The target is a predicted phage recombinase of the RecA/RadA family, from Pseudomonas.

Target sequence: MATNYIEDGESLTLIAPAGGVVSGVPLAINTLMVVPLTTAAEGETFAGKPNGVWKLGCTAGLKAGVKVSLKAGALVADGTASSVPFGKLTADEAGGYAPALLIQQ

Starting minibinder sequence: SRRDARRMRRAFREMRDLLKRVAPGDAGRIEEFMQRARNAVNQGDYEEALRIATFTMNQVLATYPLSDEVIATLRRIFRRIFRLYRRLQ

Predicted structure:
């Protein structure tokens, strides 16, 4: 029937880009936003989550419910130049971190 | 090894000092986060140490307009930390 099925997409098997990936540190592969579950060097495979709530580095002052984007591995206000949409905060930023729901654009 | 862990802590101190120099408005927060990273190394939690250092570096990169020279230096220090992490696995 669907002979082109690969995987459920709950966790993705991906190739680490230049600079590698670090477990728990989000990255964008073009517009595909993922949080690695494993740490891998460039060219190695890694498992990446395309969803979930993650405690991430975040610029000061962002509030629960606001849209956030990723820039240089940290959450920034949505619409920031050279950033990629990440999702929304689930609580206010505190101490340089915030929980954020990953919502693919 | 204990030698690799000492080298990792030294590299974290190098990163801390550079980040505090280029981001003086956040020096206190950088000190706090990098101390947490060094504490994680002392507890043998090298992945947590790497994660904290990565978040701290990335937050400064996202907040401050850094020169290409500074960015290259940070990436060189980070590559050394990453290599030490792999050896400690």
């Amino acid at each position: 029937m669907a002979t082109n099925y690969i995987e459920d997409g709950e966790s993705l098997t991906l190739i680490a880009p230049a600079g590698g990936v670090v477990s728990g540190v989000p990255l964008a592969i073009n517009t595909l936003m993922v949080v690695p579950l494993t740490t891998a060097a460039e060219g190695e495979t890694f498992a990446g989550k395309p969803n979930g709530v993650w405690k991430l580095g975040c610029t000061a002052g962002l509030k629960a419910g606001v849209k956030v984007s990723l820039k240089a591995g940290a959450l920034v206000a949505d619409g920031t130049a050279s950033s990629v949409p990440f999702g929304k905060l689930t609580a206010d930023e505190a101490g340089g971190y915030a929980p954020a729901l990953l919502i693919q654009q | 090894s204990r030698r690799d862990a000492r080298r990792m802590r030294r590299a974290f101190r190098e990163m801390r000092d550079l980040l505090k120099r280029v981001a003086p408005g956040d020096a206190g927060r950088i000190e706090e986060f990098m101390q947490r990273a060094r504490n994680a190394v002392n507890q043998g939690d090298y992945e947590e140490a790497l994660r904290i250092a990565t978040f701290t570096m990335n937050q400064v990169l996202a907040t401050y307009p850094l020169s290409d020279e500074v960015i290259a230096t940070l990436r060189r220090i980070f590559r050394r930390i990453f290599r030490l992490y792999r050896r400690l696995q």

All structures and binding outcomes described here come from model predictions, and none is an experimental measurement.

## Trial 1: E47K

The swap E47K, in the binder's third helix, comes out behind the starting design in the prediction. Glu47 forms a hydrogen bond with the target's Thr39, whereas with lysine the model cannot place the binder with confidence. Lysine reverses the charge and cannot accept a hydrogen bond through its side chain, so losing the acceptor is a plausible cause. The starting sequence remains the working design, the best so far and the base for each new swap.

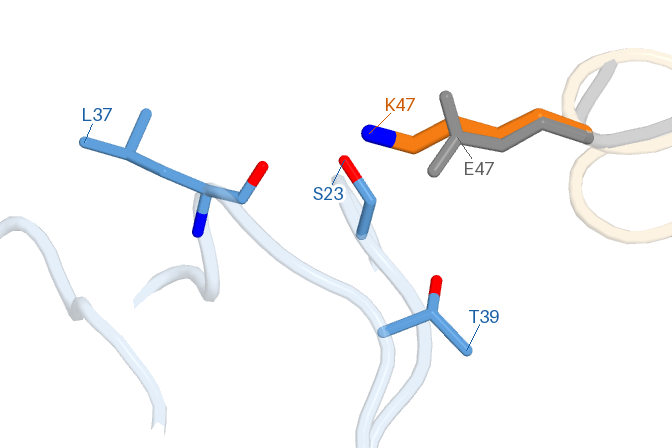
E47K laid onto the earlier design's pose, with the old side chain in gray, the new one in orange and target residues Ser23, Leu37 and Thr39 in blue. Dashes in these pictures mark polar contacts in a single prediction; the discussion ignores those that don't recur across predictions.

## Trial 2: F33M

F33M, in the binder's second helix, leaves predicted binding about where it was. Phe33 rests against the target's Tyr97, and methionine does the same. A flexible nonpolar chain can evidently stand in for the ring, which suggests that pairing two aromatic residues brings no special benefit here. The working design keeps Phe33.

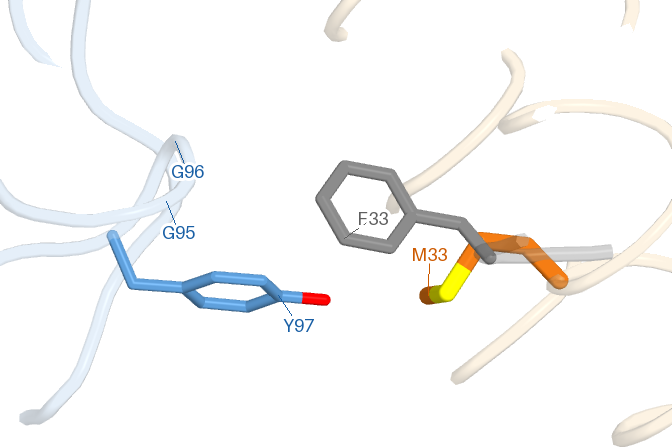
F33M beside target residues Gly95, Gly96 and Tyr97.

## Trial 3: E47Q

With E47Q, the design is less likely to bind, by the model. Where Glu47 had a defined hydrogen bond to the target's Thr39, the variant has no reliable bound arrangement. Glutamine is close to glutamate in shape and can still accept a hydrogen bond, but it is neutral. Read alongside the lysine result, this points to a need for the charged carboxylate itself. Glu47 stays.

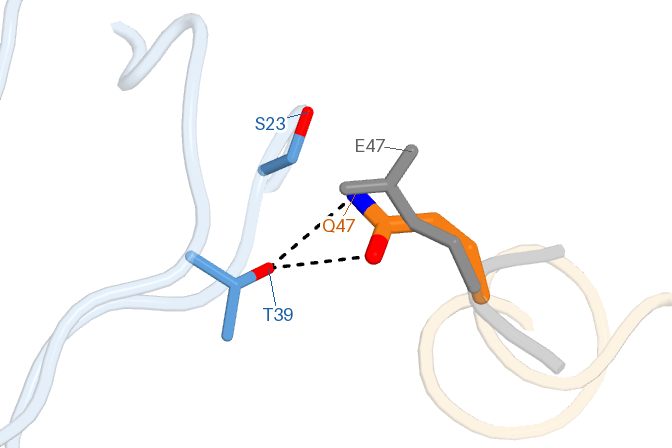
E47Q with Ser23 and Thr39 of the target.

## Trial 4: R51N

R51N, one turn further along the third helix, is predicted to destabilize the complex. The binder's Arg51 donates a hydrogen bond to the backbone of the target's Ser23. With asparagine, the binder's placement is too uncertain for new contacts to be read. Asparagine can also donate hydrogen bonds, but it is uncharged and much shorter, so it may simply fail to reach this loop. The swap is dropped.

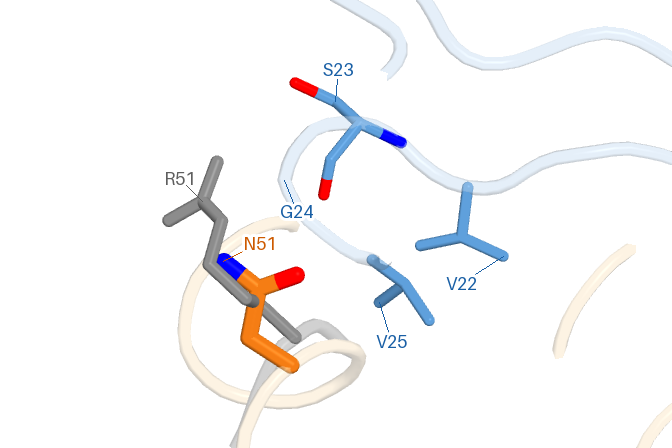
R51N next to target residues Val22, Ser23, Gly24 and Val25.

## Trial 5: Y85P

In the binder's fourth helix, Y85P comes out behind in the prediction. Tyr85 lies against the target's Thr39, and the proline variant yields no trustworthy docking. Proline removes the broad ring and also lacks the backbone NH that a helix uses for hydrogen bonding. Either loss could matter, and this trial cannot separate them. The working design is unchanged.

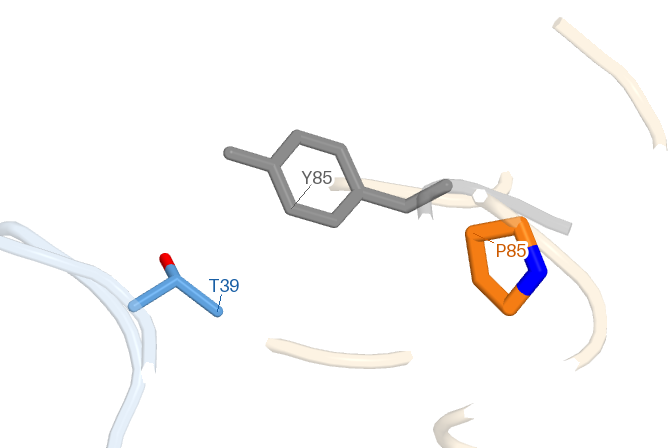
Y85P near the target's Thr39.

## Trial 6: F33D

F33D is predicted to stabilize the complex by a large margin. The binder's Phe33 sat against the target's Tyr97, while Asp33 only grazes it. New contacts appear elsewhere: binder Arg29 meets target Gly96, binder Glu47 adds a hydrogen bond to target Ser23, and binder Phe55 reaches target Pro26.

The benefit therefore seems indirect. Phenylalanine and methionine, both bulky and nonpolar, perform alike, and a short, charged side chain may let the surrounding helices settle more favorably against the target. Giving up one contact can be worthwhile if the rest of the interface fits better. The F33D variant becomes the working design.

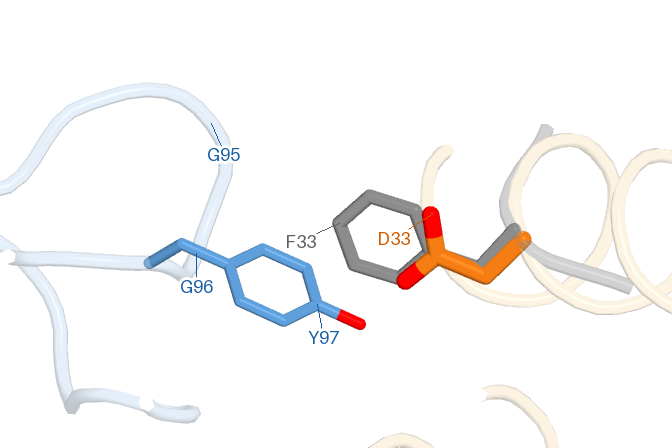
F33D beside target residues Gly95, Gly96 and Tyr97.

## Trial 7: F78L

Compared with the new working design, F78L is less likely to bind, by the model. Phe78, on the binder's fourth helix, just brushes the target's Gly19 and Val22, and the smaller leucine makes no lasting contact with the target. So light a touch explains the result only weakly. The ring may also support the binder's own packing, and it is retained.

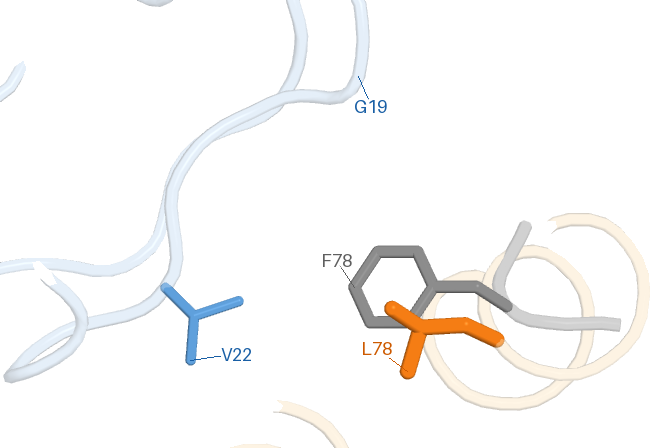
F78L with Gly19 and Val22 of the target.

## Trial 8: R75E

The prediction puts R75E, also on the fourth helix, behind the working design. Neither arginine nor glutamate holds a steady contact with the target from this position, so the contacts do not explain the outcome. Reversing a charge could alter longer-range electrostatics or interactions within the binder, though that is conjecture. Arg75 stays.

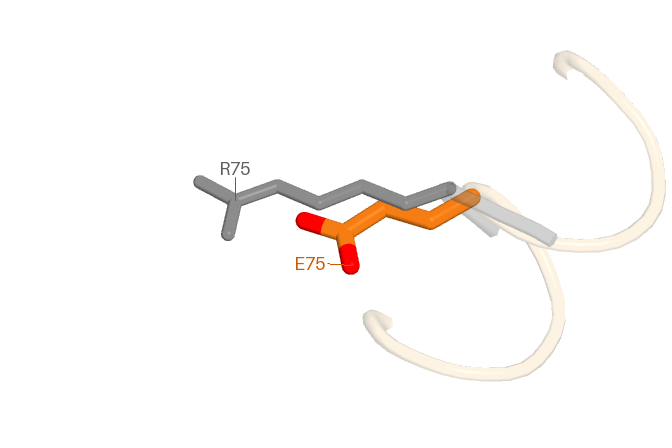
R75E on the binder, with no target residue near enough to be drawn.

## Trial 9: F55Q

F55Q, in the third helix, is predicted to destabilize the complex. The binder's Phe55 covers a largely nonpolar target patch made of Val25, Pro26, Leu56, Gly57 and Tyr97. Glutamine keeps the contact with Tyr97 and forms a hydrogen bond to the backbone of the target's Lys55, but gives up the rest of the patch. A polar group must shed water to enter an interface, so the new bond probably repays too little of the lost packing. The swap is not kept.

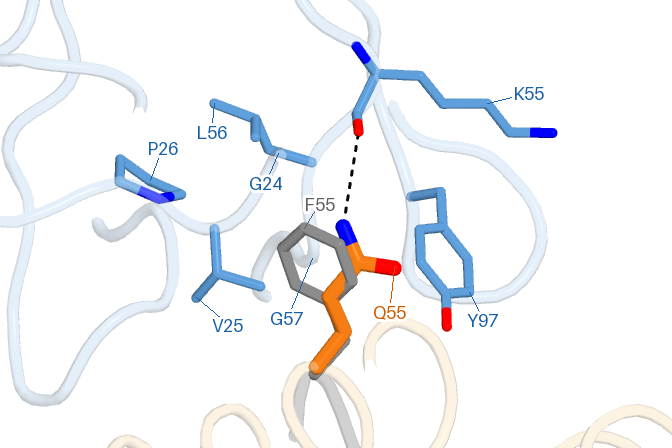
F55Q among target residues Gly24, Val25, Pro26, Lys55, Leu56, Gly57 and Tyr97.

## Trial 10: Y85L

Y85L makes the design less likely to bind, by the model. Leucine only skims the target's Thr39, which tyrosine packed against. Elsewhere, binder Arg36 gains a hydrogen bond to target Tyr97, and binder Arg29 leaves target Gly96. Leucine suits a helix well, so backbone disruption is unlikely to explain both this result and the proline one. Their common feature is the loss of tyrosine's long, flat side chain, which the working design retains.

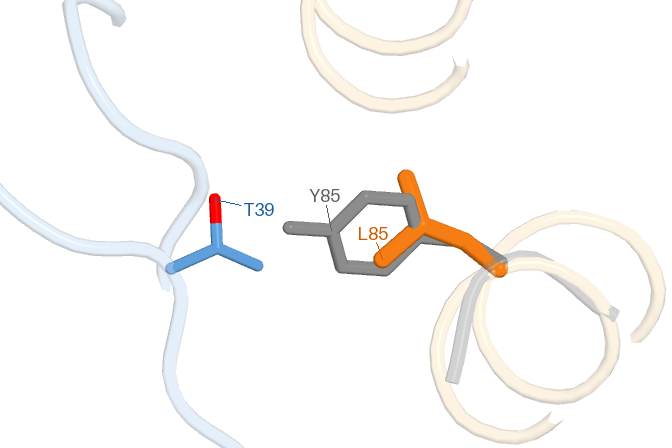
Y85L near the target's Thr39.

## Trial 11: F55Y

F55Y comes out far behind in the prediction. The binder's Tyr55 still lies against the target's Leu56 and Tyr97, and it forms hydrogen bonds to the target backbone at Gly24 and Lys55. However, the packing on target Val25, Pro26 and Gly57 disappears, as does the contact between binder Arg29 and target Gly96.

The only chemical addition is a hydroxyl group. Making room for it and satisfying it may pull the ring out of its nonpolar seat, so extra hydrogen bonds need not signal a better interface. Phe55 stays.

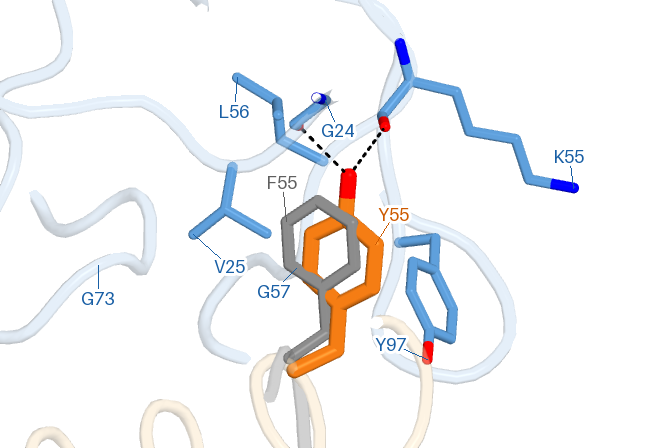
F55Y among target residues Gly24, Val25, Lys55, Leu56, Gly57, Gly73 and Tyr97.

## Trial 12: F55N

The swap F55N is predicted to destabilize the complex severely. In place of phenylalanine's broad coverage, asparagine makes only glancing contact with the target's Val25 and Tyr97. Binder Glu47 also loses its hydrogen bond to target Ser23. Asparagine is polar like glutamine but shorter, which may explain the heavier penalty: it neither fills the patch nor reaches a backbone partner. The working design is unchanged.

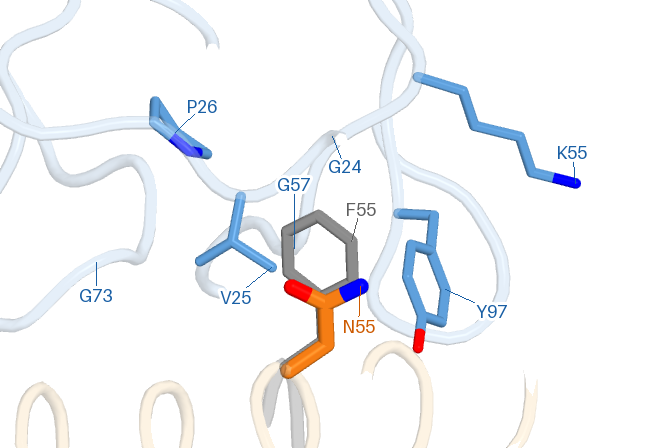
F55N with target residues Gly24, Val25, Pro26, Lys55, Gly57, Gly73 and Tyr97.

## Trial 13: R51Y

By the model, R51Y is much less likely to bind. The binder's Arg51 forms hydrogen bonds with both the backbone and the side chain of the target's Ser23. Tyrosine instead leans on target Gly24 and Val25 and bonds to the backbone of target Lys55. Meanwhile, binder Glu47 loses its bond to target Thr39, and binder Arg29 parts from target Gly96.

Neither a small amide nor a large ring replaces arginine, which suggests that the position needs a long, positively charged donor directed at Ser23. Arg51 is kept.

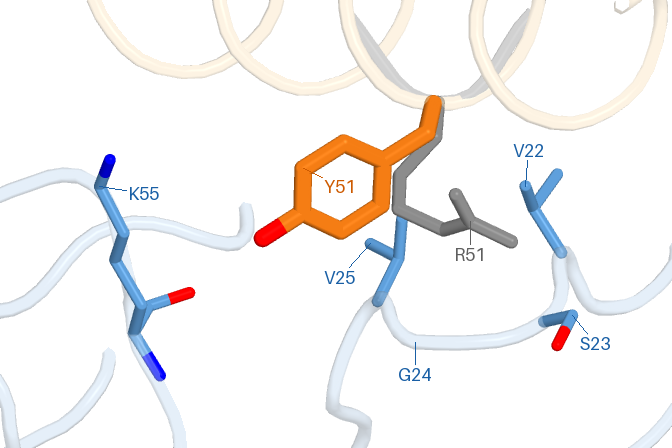
R51Y next to target residues Val22, Ser23, Gly24, Val25 and Lys55.

## Trial 14: N58M

N58M, on the third helix, falls behind the working design in the prediction. The binder's Asn58 sits against the target's Ala72 and Gly73, while methionine holds only Ala72. Other contacts shift too. Binder Glu47 trades its hydrogen bond with target Ser23 for simple packing, and binder Arg51 gains contact with target Val22 and Gly24. Binder Arg29 loses target Gly96, and binder Phe55 loses target Leu56. The longer side chain may fit this loop poorly and nudge the helix aside, and it is not carried forward.

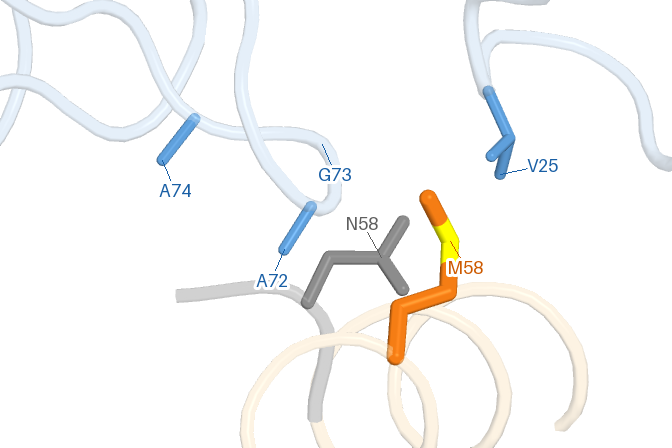
N58M beside target residues Val25, Ala72, Gly73 and Ala74.

## Trial 15: F55M

F55M comes out roughly level with the working design in the prediction. Methionine covers less of the patch than phenylalanine but keeps the target's Leu56 and Tyr97. Binder Asp33 gains a hydrogen bond to that tyrosine, and binder Gln59 moves its hydrogen bond along the target backbone from Gly96 to Cys58.

Set beside glutamine, asparagine and tyrosine, this suggests that position 55 depends more on nonpolar bulk without a polar tip than on an aromatic ring. With no clear gain, the working design keeps Phe55.

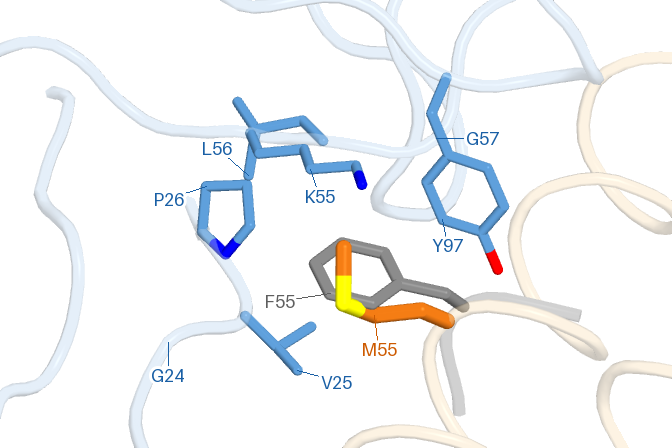
F55M among target residues Gly24, Val25, Pro26, Lys55, Leu56, Gly57 and Tyr97.

## Trial 16: F82W

On the fourth helix, F82W is predicted to destabilize the complex. The binder's Phe82 nestles against the target's Val22, Thr39 and Ala41. Tryptophan keeps these partners and extends to target Gly20, Val21 and Ala40, so lost contacts cannot account for the result. The larger ring may crowd the loops or adopt a strained orientation, since touching more surface does not guarantee a good fit. Phe82 stays.

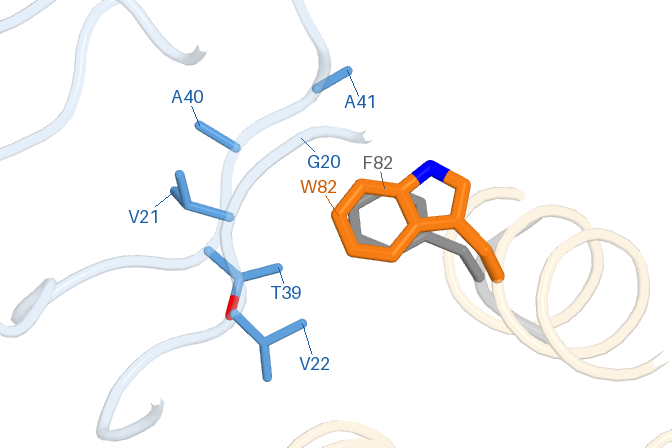
F82W with target residues Gly20, Val21, Val22, Thr39, Ala40 and Ala41.

## Trial 17: Q59V

Q59V, on the third helix, comes out far ahead in the prediction. The binder's Gln59 touches the target's Gly57 and forms a hydrogen bond to the backbone of target Gly96. Valine gives up that bond and packs against target Gly57 and Cys58. Nearby, binder Phe55 extends to target Gly24, and binder Asn58 gains a hydrogen bond to the backbone of target Gly73.

A compact nonpolar side chain costs less to bury and immobilize than a flexible amide, and it may let the helix sit closer to this glycine-rich surface. The swap joins the working design.

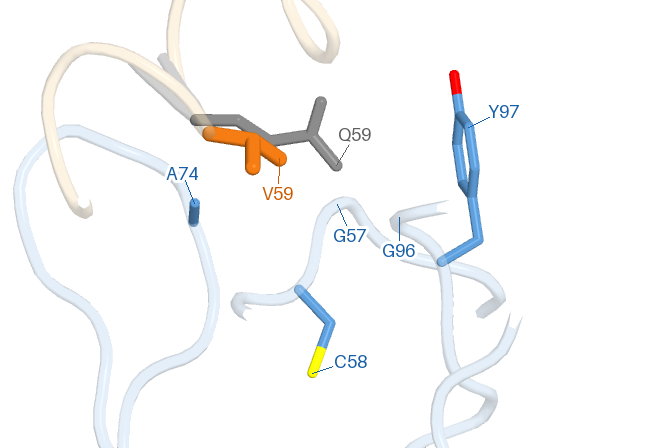
Q59V beside target residues Gly57, Cys58, Ala74, Gly96 and Tyr97.

## The final design

The best design in the series carries F33D and Q59V. It is far more likely to bind than the starting design, by the model, and its interface is predicted with confidence.

Final sequence: SRRDARRMRRAFREMRDLLKRVAPGDAGRIEEDMQRARNAVNQGDYEEALRIATFTMNVVLATYPLSDEVIATLRRIFRRIFRLYRRLQ

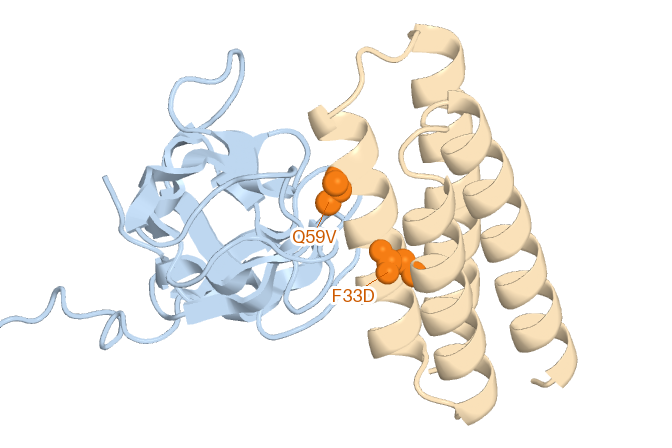
The whole final complex, with the target in pale blue, the binder in pale orange and the side chains changed by F33D and Q59V as orange spheres.

## What this target wants from a binder

The predictions favor an interface built around the binder's third helix. At one end, they prefer glutamate at 47 for hydrogen bonds to the target's Ser23 and Thr39, and arginine at 51 for that same serine. Position 55 calls for a large nonpolar side chain, phenylalanine or methionine, against target Leu56 and Tyr97. Further along, compact residues do better: asparagine at 58 by target Ala72 and Gly73, and valine at 59 on target Gly57 and Cys58. On the second helix, aspartate at 33 is favored over the bulkier nonpolar residues tried.

The fourth helix contributes Phe82 against target Val22, Thr39 and Ala41, and Tyr85 against that threonine. The modelled interface also includes binder Leu50 on target Val22, binder Thr54 on target Val25, binder Arg29 on target Gly95 and Gly96, and a salt bridge from binder Arg86 to target Glu44, though no swap tests these positions.

The predictions argue against polar groups at binder position 55, removing the charged residues at 47 or 51, enlarging 58 or 82, replacing the aromatic rings at 78 or 85, and reversing the charge at 75. Overall, they favor side chains that let their neighbors fit well, even at the cost of a contact or hydrogen bond of their own.